# Swapping residues on a nanobody against a RelE/ParE-family toxin

The target is a type II toxin-antitoxin system toxin of the RelE/ParE family from the Terrabacteria group. The binder is a nanobody, numbered sequentially along its chain. Poses and affinity effects alike were computed from predicted structures and judged at the interface; nothing here was measured.

Target sequence: MYEIIFYDTADGKCPVQDFLDSLDSKFLAKTLRTIDLLETNGPLLREPYSKPLENGIFELRTKHGSDINRVFYFFIIGQKIILTNGIIKKTNKTPKSAIDLAKKYKTDYEWRHRNEQL

Starting nanobody: QVQLVESGGGLVQSGDSLRLSCTASGRTFSGYWLGWYRQAPGKRRELVADIFTKSLTNYADSVKGRFTISRDNTKDTVYLQMNSLKPEDTAVYYCNAQKFKSSTDYWGKGTQVTVSS

A model of the two together, with the target as the first chain:
Amino acid sequence: MYEIIFYDTADGKCPVQDFLDSLDSKFLAKTLRTIDLLETNGPLLREPYSKPLENGIFELRTKHGSDINRVFYFFIIGQKIILTNGIIKKTNKTPKSAIDLAKKYKTDYEWRHRNEQL
Amino acid sequence: QVQLVESGGGLVQSGDSLRLSCTASGRTFSGYWLGWYRQAPGKRRELVADIFTKSLTNYADSVKGRFTISRDNTKDTVYLQMNSLKPEDTAVYYCNAQKFKSSTDYWGKGTQVTVSS
Repeated sequence: MYEIIFYDTADGKCPVQDFLDSLDSKFLAKTLRTIDLLETNGPLLREPYSKPLENGIFELRTKHGSDINRVFYFFIIGQKIILTNGIIKKTNKTPKSAIDLAKKYKTDYEWRHRNEQL
Repeated sequence: QVQLVESGGGLVQSGDSLRLSCTASGRTFSGYWLGWYRQAPGKRRELVADIFTKSLTNYADSVKGRFTISRDNTKDTVYLQMNSLKPEDTAVYYCNAQKFKSSTDYWGKGTQVTVSS
């Protein structure tokens, strides 16, 4: 099993928490079940639930009706998964801006936690 | 140092309302369940209410319809609005923050709520 961790910005905001707060109860329940699959399967999780992107960023996909939400994540040492940000779009294509934000958050996380491997 | 600090407890009459607040310091509690537990004398600590998101809350049956939990993530604060208080609501109320999908949690020191008949 992998540990699920929510990324916090340096000023204490949590994009994934804000994203989950925006979901209605049915979409939230489905999203949490998809996160359960990620916790259980880790790097083995495949389409339709997970898709690798770039720079070690993955997207976790949850479908509810015609809507798809995407939660971005990456792995760190120690069987840990960092959730960075989420979006909801009706299109089947992930916006470049959301991927760029996930990469920025990954870089920020890795820099701020660079001395926590002990 | 991580701290959870409760406020808003006190002595009130049956039928009154109170609002409890719990503010976190020393870390953010994004990705945590925030909640309230209570312990009456001679009883085990019991869940009163907890919240993960606006859409994901739990309440003890004894408080449903009377108590409302909410959180303000910008202030790292969880609230418990307690309406129509009864003498059996008398207890020490503890704030709790529990990490999502983990056994890691933090507790406040508690605040006394006393409801007289």

## The site

The target offers a greasy patch built from I4 and F6 on its strands and L20, L28, L32 and I35 on its helices. Acidic residues surround it: E3, D8, D21, D36 and E39. Polar loop residues, including G12, C14, L23 and S25, complete the surface.

In the starting pose, the nanobody's CDR1 lay near D8, C14 and Q17, its CDR2 near F6 and the helices, and its CDR3 across the greasy patch and the acids beyond. Each step below made one or more swaps in the reference, meaning the best design so far. A swap was carried forward only if the new design became the reference.

## Step 1: L56I

L56, in CDR2, packed against the target's L28. The swap to I56 kept the side chain greasy and the same size but changed its branching.

It is expected to reduce affinity, so the starting design stayed the reference. The model gave no reliable placement for I56. Since greasiness was unchanged, side-chain shape is the likelier reason.

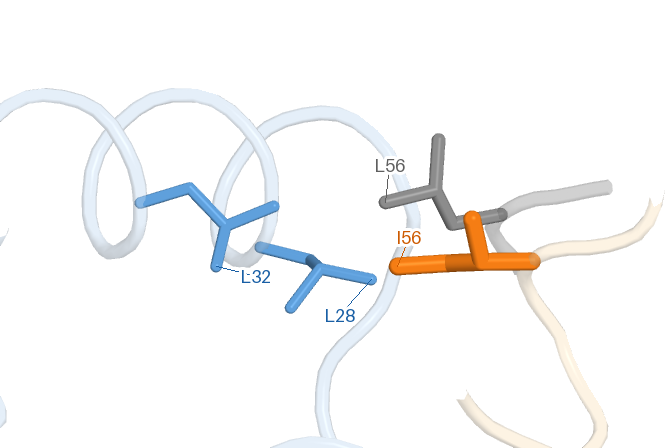
L56I beside target residues L28 and L32, with the old side chain in gray, the new one in orange and the target in blue. The close-ups each come from a single predicted structure, whose polar contacts are dashed; the discussion ignores those that don't recur across predictions.

## Step 2: S55G

S55, also in CDR2, used its side chain to hydrogen-bond the backbone of the target's L23, and it rested against S25. G55 has no side chain beyond a hydrogen.

The predicted effect was strongly negative, and S55 was kept. The new pose was not trustworthy, but glycine cannot make a side-chain hydrogen bond, which probably accounts for much of the loss.

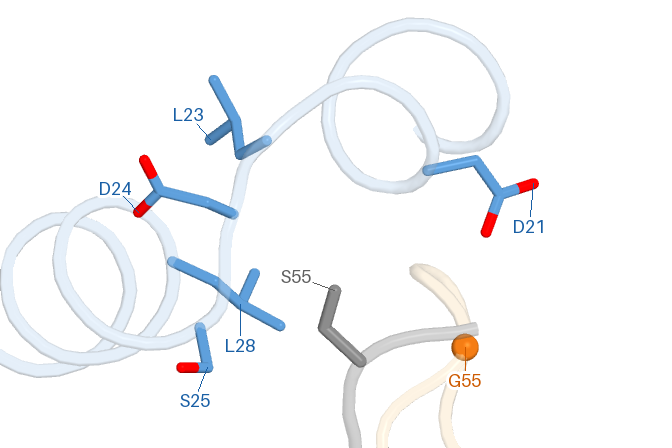
S55G laid onto the earlier design's pose, near target residues D21, L23, D24, S25 and L28.

## Step 3: G31F, L56Y, F100I

Three swaps came together. G31, in CDR1, made a backbone hydrogen bond to the target's Q17; L56 packed on L28; and F100, in CDR3, sat among I4, F6, L32 and I35. They became F31, Y56 and I100.

Together they are expected to reduce affinity, and the reference did not change. None of the three new residues was placed with confidence. Losing the F100 ring may have hurt, but the blame cannot be divided.

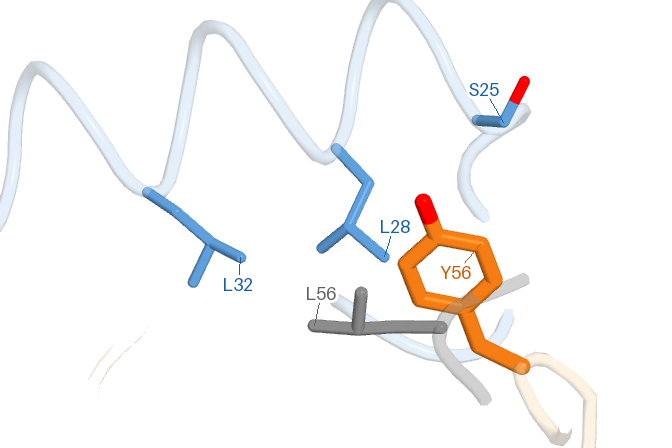
L56Y, one of this step's three swaps, near target residues S25, L28 and L32.

## Step 4: G31W, F100L, K101N

Here W31 replaced the small G31, L100 replaced the ring of F100, and N101 replaced K101. That lysine, in CDR3, had formed salt bridges with the target's D36 and E39.

The predicted effect was negative, so the reference held. Again the model offered no dependable contacts. N101 carries no charge and so cannot form those salt bridges, a plausible contributor alongside the other two swaps.

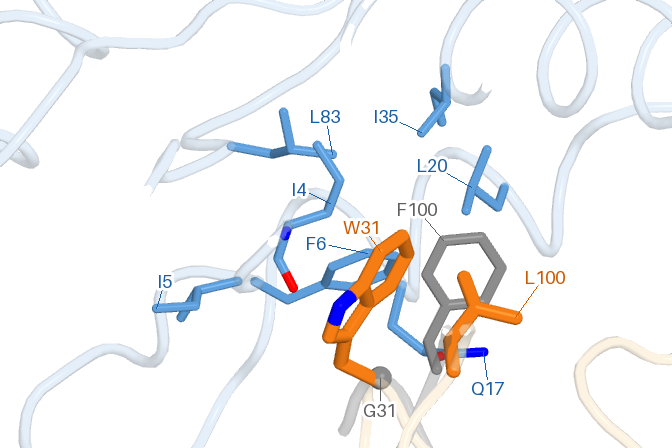
G31W and F100L laid onto the earlier design's pose, with target residues including I4, F6, Q17, L20 and I35.

## Step 5: F100L

This step tested F100 alone. Its aromatic ring touched I4, F6, L32 and I35, the heart of the target's greasy patch. L100 is also greasy, but smaller and without a ring.

On its own, the swap is expected to reduce affinity, and F100 remained. The pose of L100 was uncertain. The likely reason is that leucine fills less of the space the ring had occupied.

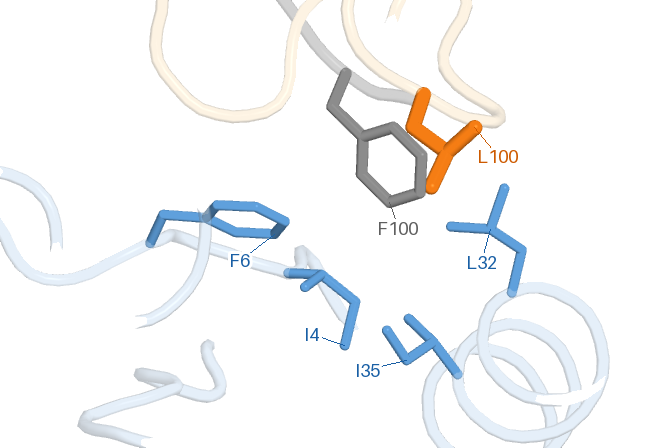
F100L at the greasy patch formed by target residues I4, F6, L32 and I35.

## Step 6: F52K

F52, in CDR2, laid its ring on the target's F6, while its backbone hydrogen-bonded Q17. K52 put a long, charged side chain in its place.

A reduction in affinity is predicted, and F52 stayed. No firm contacts could be read for K52. A positive charge is probably a poor substitute for a greasy ring beside F6.

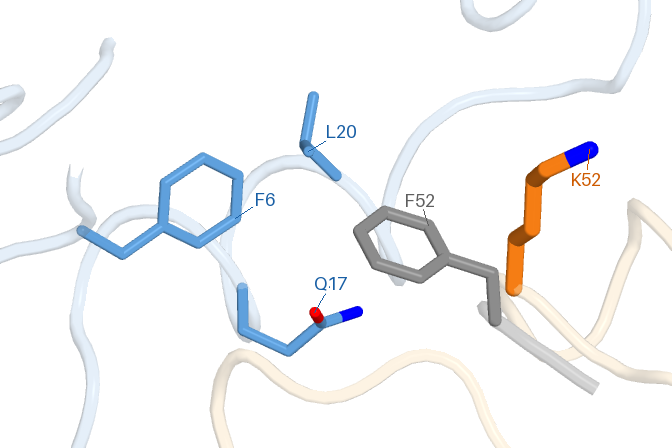
F52K near target residues F6, Q17 and L20.

## Step 7: W33Y

W33 belongs to CDR1 but had no steady contact with the target. Y33 is a somewhat smaller aromatic residue that carries a hydroxyl.

This swap is expected to enhance affinity, and the design with Y33 became the reference. Y33 made no steady target contact either, so the contacts do not explain the gain. An indirect effect within the nanobody is possible but not shown.

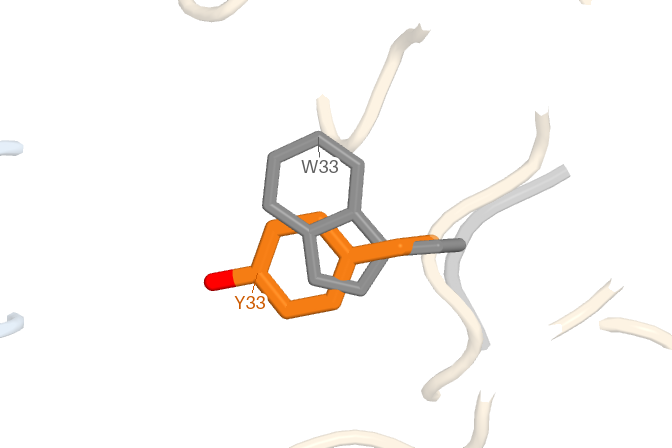
W33Y in CDR1, where no target residue lies close enough to be drawn.

## Step 8: T28S, Q98V, T104E

In the new reference, T28 of CDR1 made only a light contact with the target's D8. Q98 and T104, both in CDR3, had no steady contact. They became S28, V98 and E104.

Predicted affinity was essentially unchanged, so none of the swaps was carried forward. S28 still grazed D8, and V98 and E104 remained clear of the target. With contacts so similar, a flat result is unsurprising.

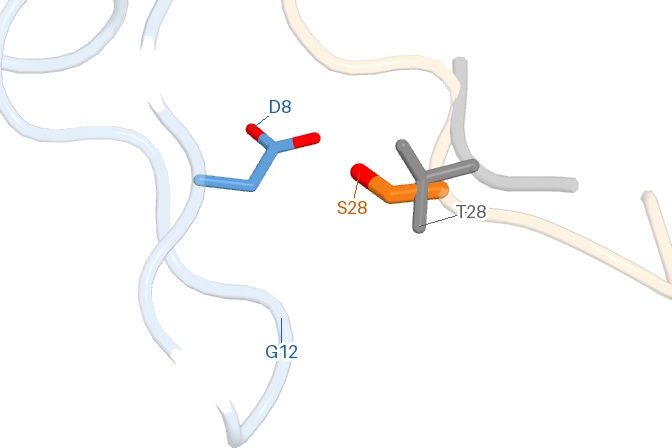
T28S near target residues D8 and G12.

## Step 9: T28S, S30G, S103D

T28 again became S28, this time with two different partners. S30, in CDR1, had packed on the target's C14 and became G30. S103, in CDR3, touched nothing on the target and became D103.

The combination is expected to enhance affinity greatly, and all three swaps joined Y33 in the reference. S28 now lightly touched D8, G12 and C14, while G30 brushed F6, C14 and Q17. Smaller side chains may have let CDR1 sit better here, but this step alone cannot apportion the credit.

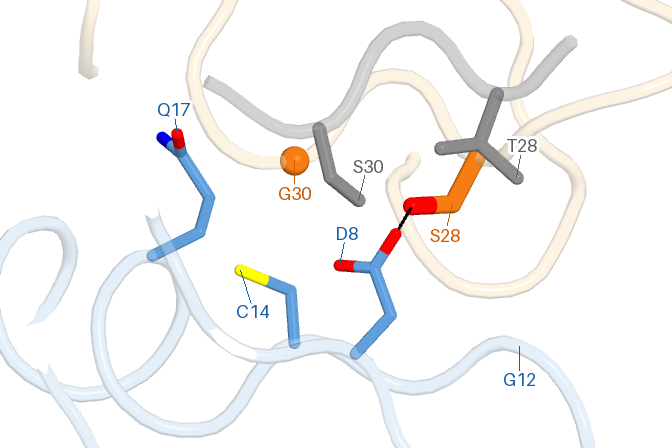
S30G and T28S near target residues D8, G12, C14 and Q17.

## Step 10: L56N, D103S, T104E

L56 now touched the target's L28 and L32 only lightly, and N56 made it polar. D103 went back to S103, and T104 became E104; neither position had contacted the target.

No clear change in affinity is predicted, and the reference was retained. N56 kept the same light contacts, and the other two stayed off the target. Loose contact at position 56 may explain why a polar residue was tolerated, although opposing effects could also have cancelled.

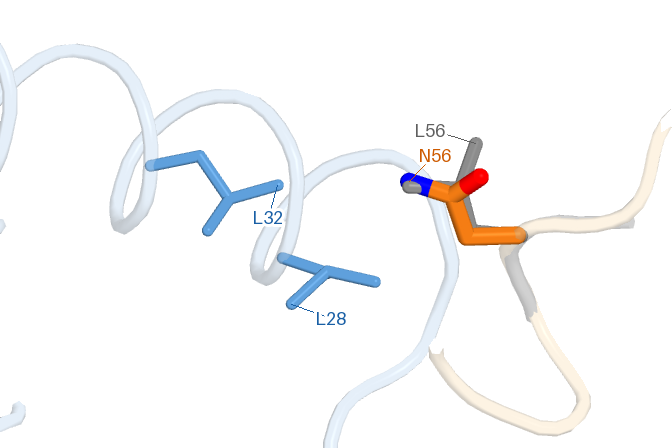
L56N near target residues L28 and L32.

## Step 11: S55F, K99Q, K101R

S55 still hydrogen-bonded the backbone of L23. K99, in CDR3, formed a salt bridge with the target's E3. K101 bridged D36 and E39 and also packed on I4 and I35. The replacements were F55, Q99 and R101.

Together they are expected to reduce affinity, so the reference stood. F55 packed on L23, D24 and S25 but lost the hydrogen bond. Q99 kept only a hydrogen bond to E3, and R101 reached D36 but no longer E39. A new hydrogen bond from R27 to the backbone of F6 did not make up for this, perhaps because charge pairing had weakened.

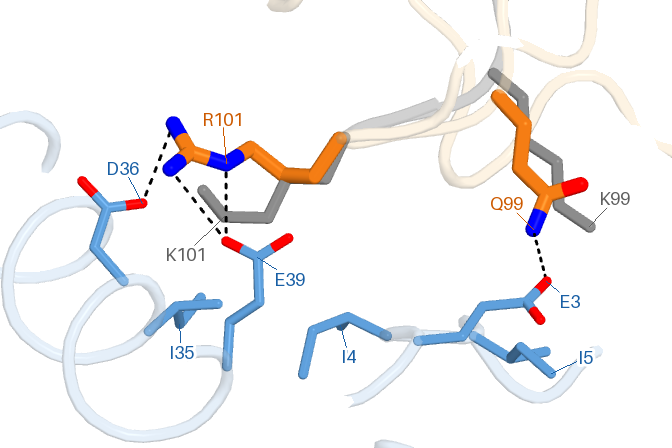
K101R and K99Q near target residues E3, I4, I35, D36 and E39.

## Step 12: S55F, L56F, K101V

F55 returned, joined by F56 in place of the lightly touching L56 and by V101 in place of the salt-bridging K101.

The predicted effect was strongly negative, and the reference was unchanged. No new contact could be assigned with confidence. Uncharged V101 cannot pair with D36 or E39, a likely but not isolated part of the loss.

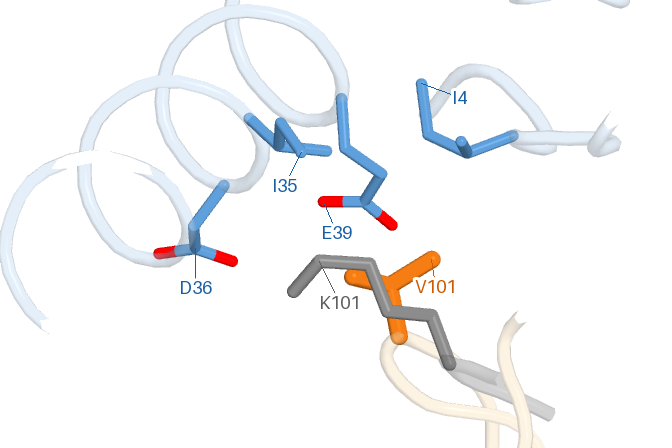
K101V near target residues I4, I35, D36 and E39.

## Step 13: F100L

The single swap at F100 was repeated in the improved reference, where the ring still packed on I4, F6, L32 and I35.

Once more it is expected to reduce affinity, and F100 was kept. This time the pose was readable: L100 only grazed L32. F52 lost its packing on F6, and K101 lost its packing on I4 and I35. The smaller side chain probably left the greasy patch poorly filled.

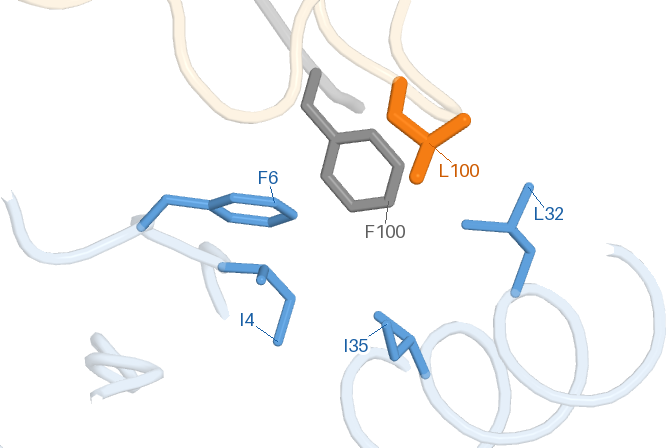
F100L in the improved reference, near target residues I4, F6, L32 and I35.

## Step 14: T53L, F100Y, K101L

T53, in CDR2, packed on the target's L20, D21 and L28, and became L53. F100 became Y100, which keeps a ring but adds a hydroxyl. K101 became the uncharged L101.

A large loss of affinity is predicted, leaving the reference in place. Y100 gained a hydrogen bond to D36 but packed only on L32. L101 still lay against D36 and E39, without the salt bridges. F52 lost its contacts with F6, L20 and Q17, while K54 gained some with D21. Lost charge pairing and greasy packing plausibly outweighed the new polar contacts.

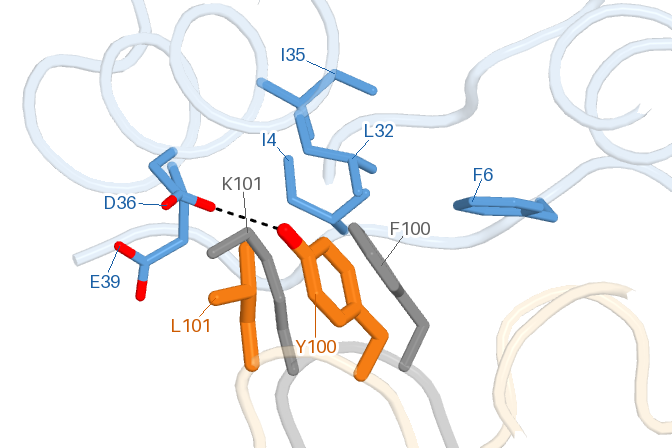
K101L and F100Y near target residues I4, F6, L32, I35, D36 and E39.

## Step 15: G30R

G30 lightly touched F6, C14 and Q17. R30 placed a long, positively charged side chain at this close-fitting spot.

Alone, the swap is expected to reduce affinity greatly, and G30 remained. R30 did hydrogen-bond the backbone of G12 and pack on C14, but F52 lost contact with L20 and K101 with I35. Its bulk may have disturbed the fit elsewhere.

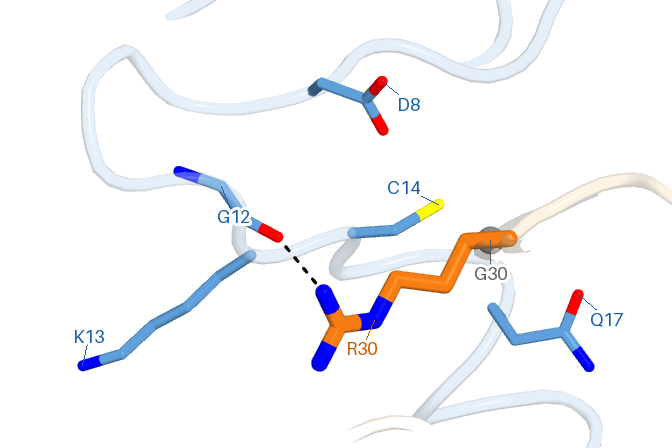
G30R near target residues D8, G12, K13, C14 and Q17.

## Step 16: R27Q, G30T, G31N

Three neighbours in CDR1 changed. R27, which lightly touched D8, became Q27; G30 became T30; and G31, whose backbone hydrogen-bonded Q17, became N31.

The predicted effect was strongly negative, so the reference held. T30 gained hydrogen bonds to D8 and Q17, and N31 bonded the backbone of F6. However, S55 lost its bond to L23, F52 its contact with L20, and T53 its contact with L28. Bulkier CDR1 residues may have cost CDR2 its fit.

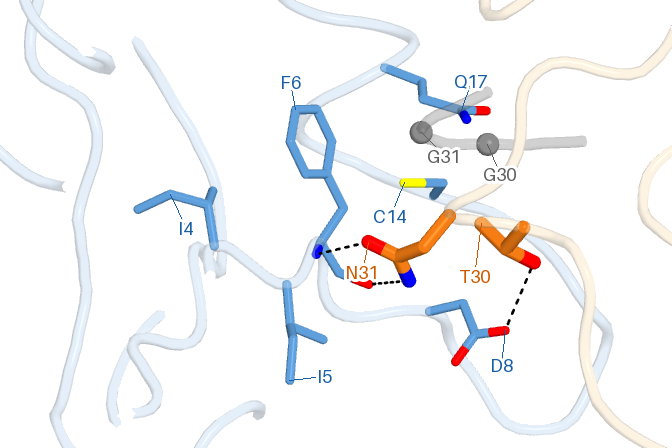
G31N and G30T near target residues I4, I5, F6, D8, C14 and Q17.

## Step 17: S28L, G31A, T53N

S28 lightly touched D8, G12 and C14; G31 made its backbone bond to Q17; and T53 packed on L20, D21 and L28. They became L28, A31 and N53.

Affinity is expected to fall sharply, and no swap was kept. The new side chains had no reliable placement. A greasy leucine near D8 looks unfavorable, but the three effects cannot be separated.

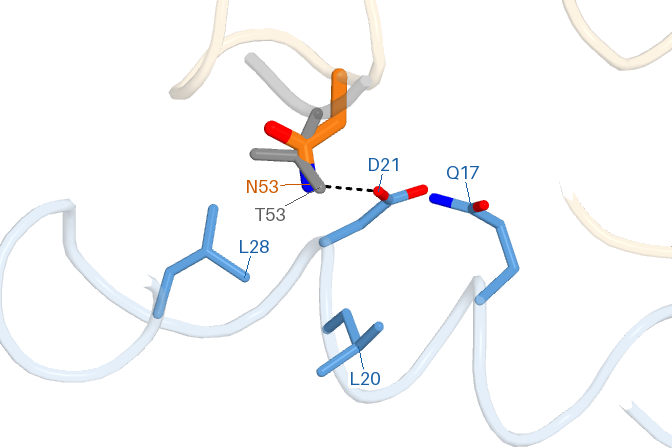
T53N near target residues Q17, L20, D21 and L28.

## Step 18: S28G, L56A, F100L

S28 lost its side chain as G28, L56 was trimmed to A56, and F100, still packed in the greasy patch, became L100.

The predicted effect was strongly negative, and the reference was retained. G28 touched only D8, A56 only L28, and L100 merely brushed L32 and I35. F52 shifted from F6 to L32, and K101 lost I4 and I35. The common thread is probably too little side chain to cover the surface.

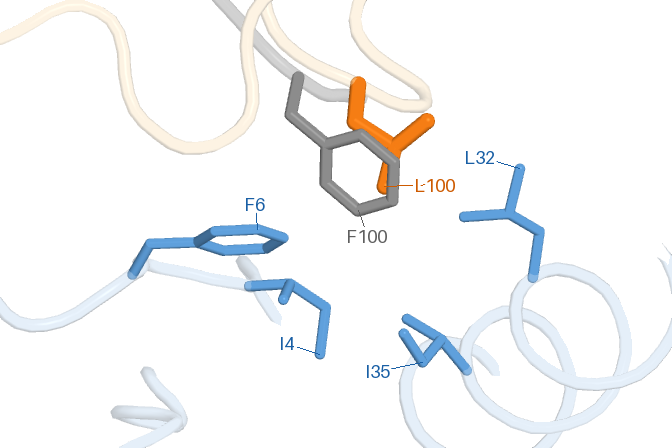
F100L, one of this step's three swaps, near target residues I4, F6, L32 and I35.

## Step 19: S28T, G30S, T104V

Two CDR1 positions returned to their starting residues, T28 and S30. In CDR3, T104, which did not touch the target, became V104.

A large reduction in affinity is predicted, so the reference stayed as it was. T28 regained a hydrogen bond to D8, and S30 again packed on C14, while V104 touched nothing. The visible contacts therefore do not explain the loss, though it fits a preference for the smaller S28 and G30 pair.

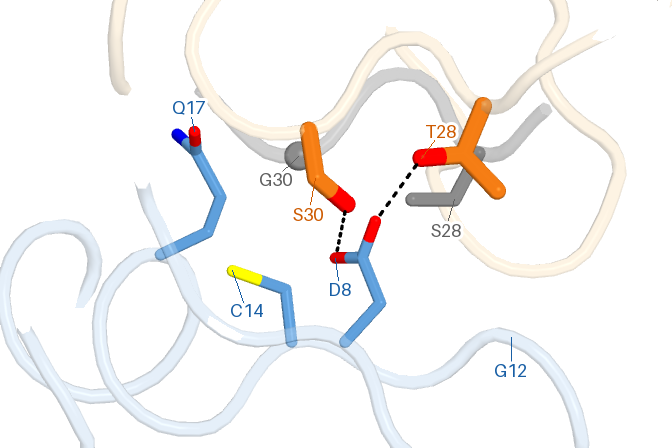
G30S and S28T near target residues D8, G12, C14 and Q17.

## The final design

The overall best was the design from step 9, carrying T28S, S30G, W33Y and S103D. Its affinity is predicted to be far better than the starting design's.

Final nanobody: QVQLVESGGGLVQSGDSLRLSCTASGRSFGGYYLGWYRQAPGKRRELVADIFTKSLTNYADSVKGRFTISRDNTKDTVYLQMNSLKPEDTAVYYCNAQKFKSDTDYWGKGTQVTVSS

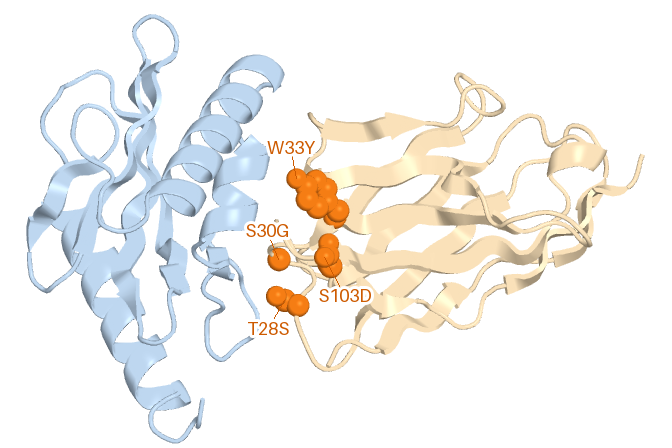
The whole final complex, with the target in pale blue, the nanobody in pale orange and the changed side chains as orange spheres.

## What this target wants from a binder

The predictions favor a large aromatic residue at the greasy patch. F100 carried that role: leucine alone was unfavorable in both references, and tyrosine fared badly in company. F52 supports it beside F6, where lysine was unfavorable.

Positive charge suits the acidic rim. K101 faces D36 and E39, and K99 faces E3. Every replacement tried at these positions came in a losing group, so the preference is consistent but not isolated. N73 also hydrogen-bonds D21, though it was never varied.

In CDR2, a small hydroxyl side chain is favored at S55, where glycine alone was costly. T53 appears to fit well, but its replacements were tested only in groups. Position 56 is subtler: isoleucine alone was unfavorable, yet asparagine was tolerated in a group.

In CDR1, small residues are favored. Arginine alone at G30 was strongly unfavorable, and every replacement of G31 sat in a losing group. S28 and G30 seem to work together, but their separate shares remain unknown. Y33 helped without touching the target, and D103 has no proven role of its own.

What the predictions advise against is bulk in CDR1, shrinking the ring at F100, and removing positive charge opposite the acids. A new hydrogen bond is not enough if it disturbs the packing around it.